Researcher: The target is the addiction module toxin RelE from Campylobacterota.

Target sequence: MKFQVVEKLLYKKAYKKLSKQYKHIDNDIDNFLNSISSKEDLGTELKSNIFKTRIKNSDKNKGKSAGYRLISYLAIVNNELQLLYIYDKSKLENLTEKEIDNLILQKID

Starting binder: NEEEEEEIFRLELRLAQRLVNIMDDIDDAFFEIEEETEEVRRLRERYAEIKERYSNISEMNAEELREAIREVEELLREVRAAQ

Structure prediction before any mutation:
Amino acid sequence: MKFQVVEKLLYKKAYKKLSKQYKHIDNDIDNFLNSISSKEDLGTELKSNIFKTRIKNSDKNKGKSAGYRLISYLAIVNNELQLLYIYDKSKLENLTEKEIDNLILQKID
Amino acid sequence: NEEEEEEIFRLELRLAQRLVNIMDDIDDAFFEIEEETEEVRRLRERYAEIKERYSNISEMNAEELREAIREVEELLREVRAAQ
């Protein structure tokens, strides 16, 4: 089933920042979004309908383990996949687990 | 009450995200191992058991999540030491 993709403000800000560093992020994200055919493709469900996805960063010549992490919310009632936040896994100094948690909590409230 | 339930949900979400991040780190650490020693094989088996034991992360409460986090933190240290 296809969902309408909705980009939230914090996602857009994070994406813009990453796009200055990684030239192929548009293609990497588009490839993932076009590959979604079911909920299982969204990765690990953290809580009800909130998912964390590993996305390859083709600028790194590495697999998904060193790439992007996408936080999303599947709003079934609206038929929407809401993109909440994205970050580069390899930049732990820039994004702490606590900061990411706070961003997720703010979006769900 | 509703405020208390909301705080519990937020805590559980934060812990679940932390658990998954540590598991990502374990995956990365295993990927960097070049030699498959008997110690590394035992660590992989332990990780598989942990993944099976904590397979329904979205349904876990804070106590369960903290216990899982302690296990994966220890495992991560051991896997990194085996590199």

Modeller: All structures and binding effects here are computed predictions, not measurements.

Researcher: What does E12Q+Q17D+D27E+R70E do to the binder? E12 and D27 form salt bridges with target K47 and R54, Q17 touches target I100, and R70 has no lasting contact.

Modeller: Predicted binding is essentially unchanged, so the starting design stays. The binder shifts: Q12 hydrogen-bonds to target K47, while D17 and E27 pair with target K52 and R54. Gains and losses may cancel.

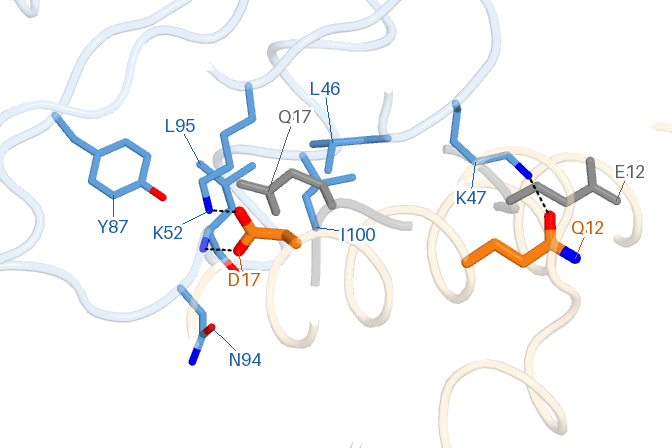
Q17D and E12Q near target K47, K52 and L95, with old side chains gray, new ones orange and target residues blue. Dashes in these pictures mark polar contacts in a single prediction; the description keeps to bonds found in a majority of the models.

Researcher: And E12L+S58Q? E12 pairs with target K47, and loop residue S58 touches target E45 and makes a backbone hydrogen bond with K47.

Modeller: This is predicted to diminish binding sharply. No reliable pose emerges, though disturbing both links to that lysine is a plausible cause.

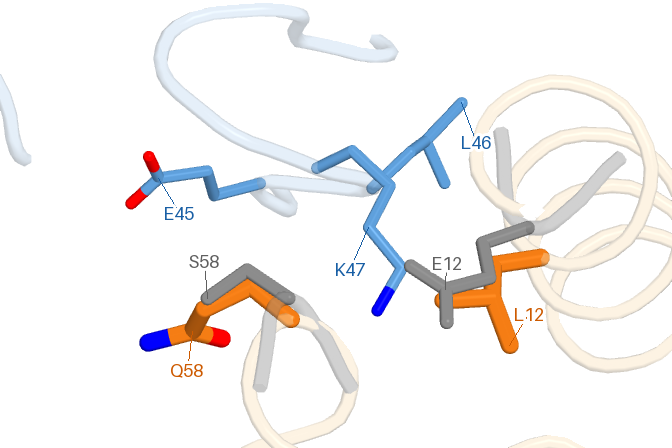
S58Q and E12L beside target E45, L46 and K47.

Researcher: What about L13E+V20E+D24W+D25Y? L13 and V20 lie against target L46, D24 forms salt bridges with target K52, R54 and R69, and D25 with target K89.

Modeller: It is computed to be highly unfavorable, with the binder's placement uncertain. Putting charges against a hydrophobic patch while removing acids from a basic one probably suits neither surface.

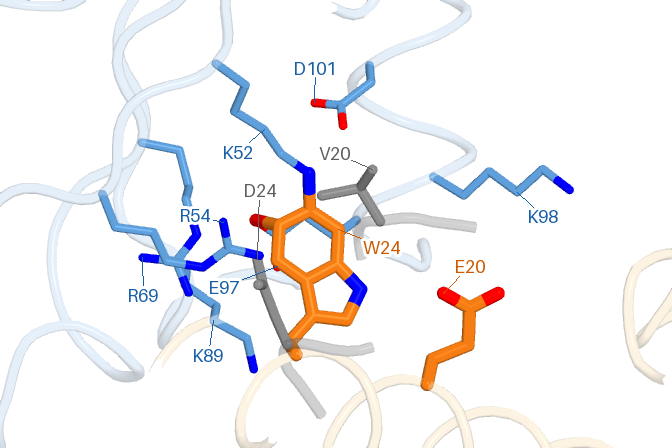
D24W and V20E with target K52, R54, R69 and K89.

Researcher: E6N+D24Y? E6 sits near the like-charged target D109, and D24 faces that basic cluster.

Modeller: The pair is predicted to diminish binding greatly and gives no trustworthy pose. Losing D24's charge likely outweighs any relief from repulsion.

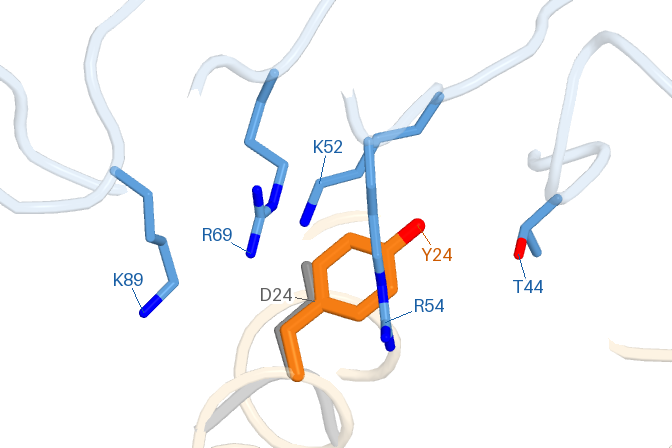
D24Y overlaid on the earlier pose, near target K52, R54 and R69.

Researcher: How does R18G+D25P fare? R18 pairs with target E97, and D25 with target K89.

Modeller: It is computed to be strongly unfavorable. Neither new residue keeps a stable contact, and the binder moves. Glycine and proline may also destabilize the first helix, which supplies most of the interface.

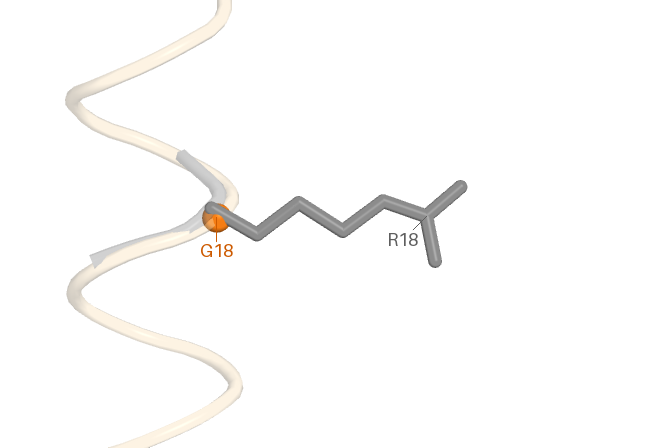
R18G, with the old binder overlaid on the new pose and no target residue close enough to draw.

Researcher: Take A16S+Q17R+R18W+D24S. The old residues meet target L46, I100, E97 and the basic cluster, respectively.

Modeller: That variant is predicted to diminish binding severely. Its geometry is unresolved, so the loss of D24's salt bridges is only one suspect among these edits.

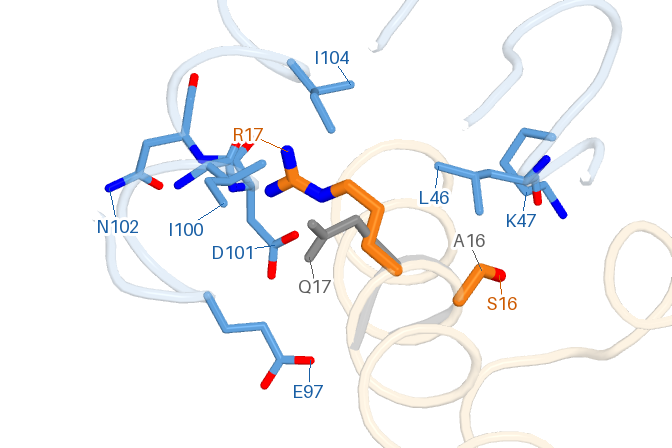
Q17R and A16S overlaid on the earlier pose, near target L46, I100 and D101.

Researcher: What of L13M+V20F+D27F+S58E? L13 nestles among target L46, I50 and I104, V20 touches target T44 and L46, D27 pairs with target R54, and S58 meets target E45 and K47.

Modeller: It is computed to be very unfavorable, without a dependable pose. F20 might crowd the interface, and E58 might repel target E45.

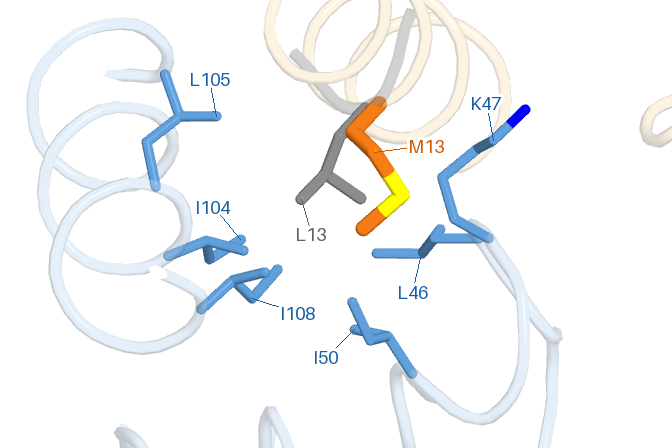
L13M overlaid on the earlier pose, among target L46, I50 and I104.

Researcher: And R10Y+D24V? R10 rests on target L105, while D24 engages target K52, R54 and R69.

Modeller: This is predicted to diminish binding markedly, and the binder cannot be placed reliably. Valine cannot form salt bridges, which again suggests D24 matters, although it has not been changed alone.

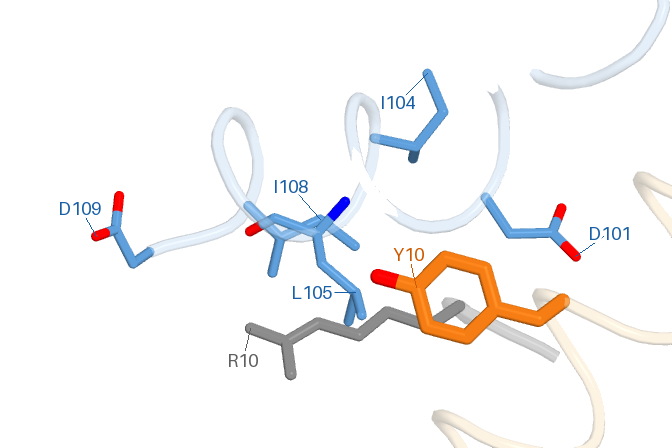
R10Y near target I104, L105 and I108.

Researcher: E12I+A16L? E12 pairs with target K47, and A16 sits against target L46.

Modeller: The combination is computed to be highly unfavorable. With no clear pose, I can only infer that a useful charge is lost or that leucine overfills alanine's space.

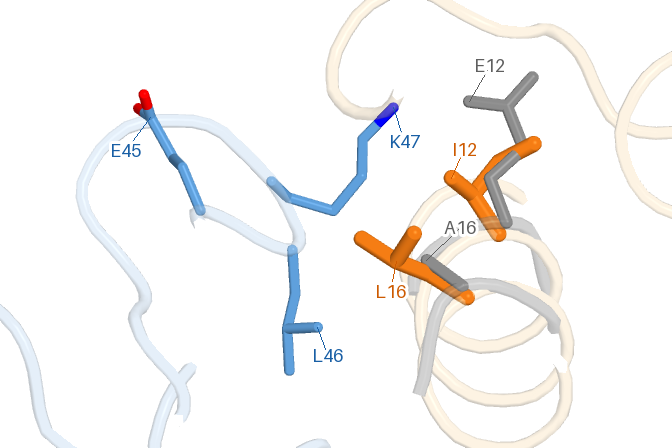
E12I and A16L overlaid on the earlier pose, beside target E45, L46 and K47.

Researcher: What happens with Q17M+F31D+S58A+E78D? Q17 touches target I100, and S58 target E45 and K47. F31 and E78 have no consistent partners.

Modeller: It is predicted to boost binding and becomes the best design so far, with all four edits carried forward. M17 lies against target L46 and I71, D31 reaches target S65, and A58 keeps the backbone hydrogen bond with target K47. D78 makes no lasting contact. Methionine's flexible, nonpolar chain may suit the hydrophobic patch, but no edit can be credited alone.

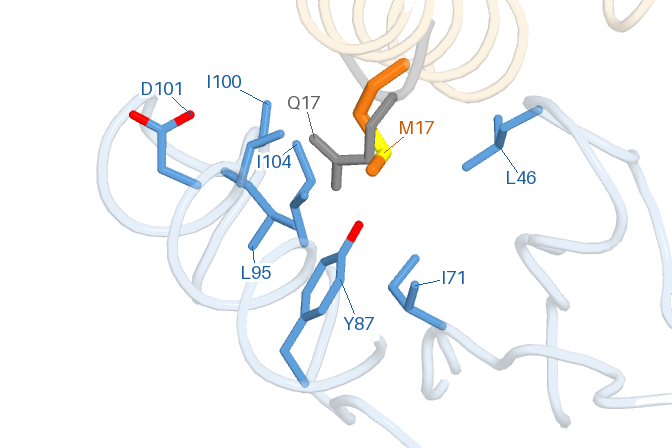
Q17M among target L46, I71 and I100.

Researcher: From that design, what about F9Y+D24N+D28V+M60I? F9 leans on target K47, which M60 only grazes. D24 and D28 both form salt bridges with target R54, R69 and K89, and D24 also with target K52.

Modeller: It is computed to be strongly unfavorable, leaving the pose in doubt. Asparagine resembles aspartate in shape, so charge may be what counts at position 24, though the other edits confound this.

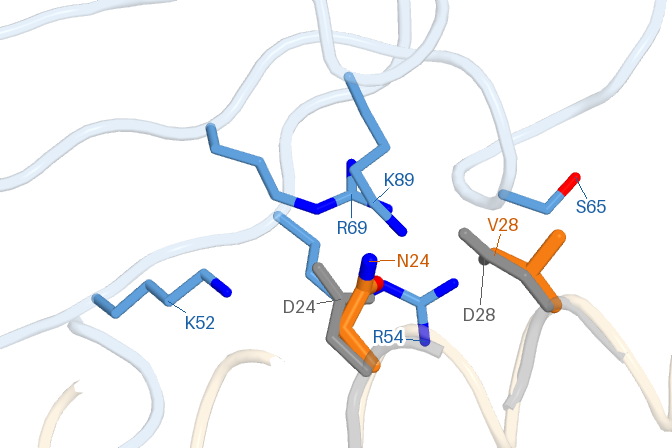
D24N and D28V overlaid on the earlier pose, facing target K52, R54, R69 and K89.

Researcher: R10W+D31N+A58Y+R80Q? R10 now touches target I104, D31 target S65, and A58 target E45 and K47. R80 has no regular contact.

Modeller: This is predicted to diminish binding greatly. W10 and Y58 keep those partners, N31 only brushes target S65, and binder D28 loses its salt bridge to target R54. These modest changes don't explain so large a drop.

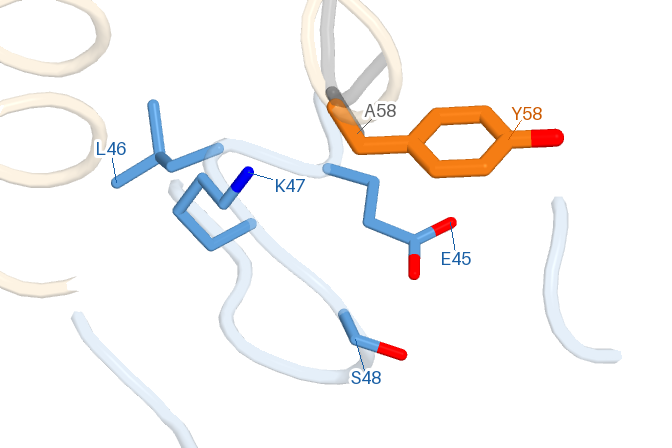
A58Y beside target E45, K47 and S48.

Researcher: How about D28M+Y47H+A58S+E74A? D28 pairs with target R54, R69 and K89, and A58 meets target E45 and K47. Binder Y47 and E74 lack stable target contacts.

Modeller: The computed effect is about neutral, so these edits are not kept. M28 rests on target S65, A66 and K89, and S58 retains the backbone hydrogen bond. New packing may offset the lost salt bridges.

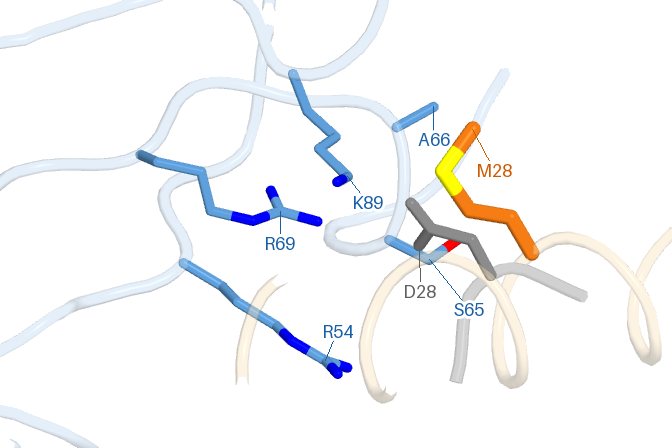
D28M near target S65, A66 and K89.

Researcher: And E12I+L13M+I57V+E59F? E12 pairs with target K47, and L13 contacts target L46, K47, I50 and I104. Loop residues I57 and E59 only skim the target.

Modeller: The variant is computed to be very unfavorable. I12 and F59 hold no contact, V57 grazes target E45, and M13 loses target L46 and I50. The missing salt bridge and poorer hydrophobic fit probably both contribute.

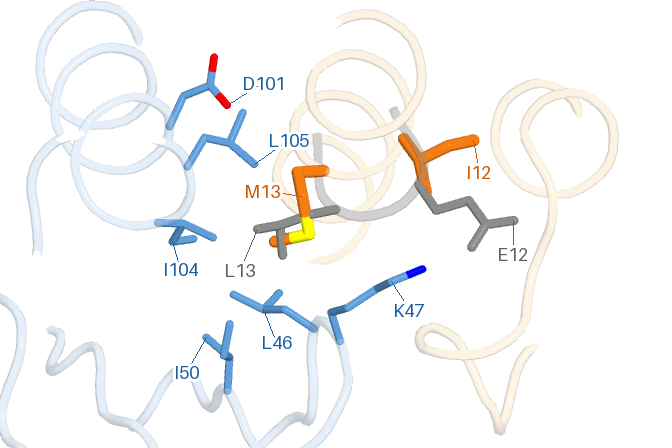
L13M and E12I with target L46, K47, I50 and I104.

Researcher: What does R14I+D28M do? R14 hardly reaches target I100, while D28 touches target S65 and pairs with target R54, R69 and K89.

Modeller: It is predicted to boost binding, and both edits join the best design so far. I14 settles against target L105, and M28 against target S65, K89 and S90. Since the earlier variant containing D28M is neutral, I14's hydrophobic contact may be the difference, but that variant has other edits too.

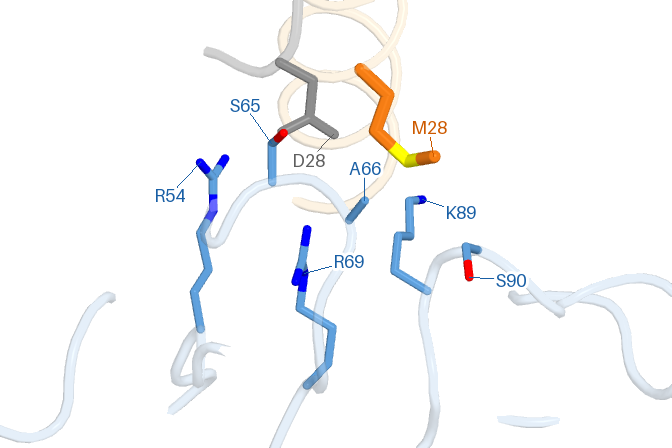
D28M near target S65, K89 and S90.

Researcher: And M17H+D25E on top of that? M17 touches target L46 and D101. D25 pairs with target K89 but lies near the acidic target E97.

Modeller: This is predicted to diminish binding, so neither edit is kept. H17 contacts target L46, K52 and L95, E25 keeps the salt bridge, and binder D24 no longer packs against target R69. A rigid, polar ring may fit less well than methionine, though the longer acid could also matter.

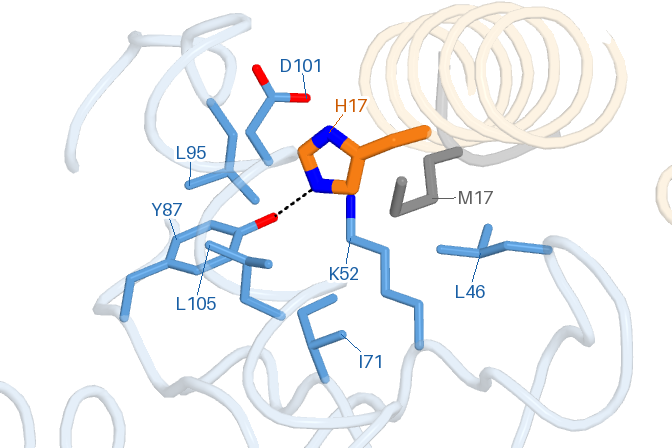
M17H among target L46, K52 and L95.

Researcher: Which design is best overall?

Modeller: The one carrying R14I+Q17M+D28M+F31D+S58A+E78D. Together these edits are predicted to boost binding over the start, with a confidently modelled interface.

Final binder: NEEEEEEIFRLELILAMRLVNIMDDIDMAFDEIEEETEEVRRLRERYAEIKERYSNIAEMNAEELREAIREVEELLRDVRAAQ

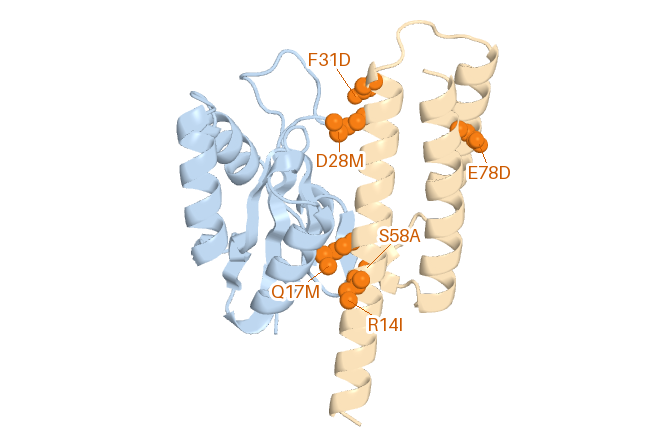
The final complex, with the target pale blue, the binder pale orange and side chains that differ from the start as orange spheres.

Researcher: What does this target want from a binder?

Modeller: The predictions favor a helix with a nonpolar stretch followed by an acidic one. Binder L13, a small A16, M17 and V20 cover the patch around target L46, while I14 reaches target L105. Binder D24 faces target K52, R54 and R69, flanked by D25 and D27, with D31 hydrogen-bonding to target S65. Position 28 can trade its charge for methionine's packing. Target K47 is best met by an acid at binder position 12 and a backbone hydrogen bond from a small residue, alanine or serine, at 58.

The predictions disfavor variants that remove D24's charge, make position 12 hydrophobic, put charge or extra bulk at 13, 16 or 20, or place glycine and proline in the binding helix. Because every variant combines edits, each of these preferences remains an inference.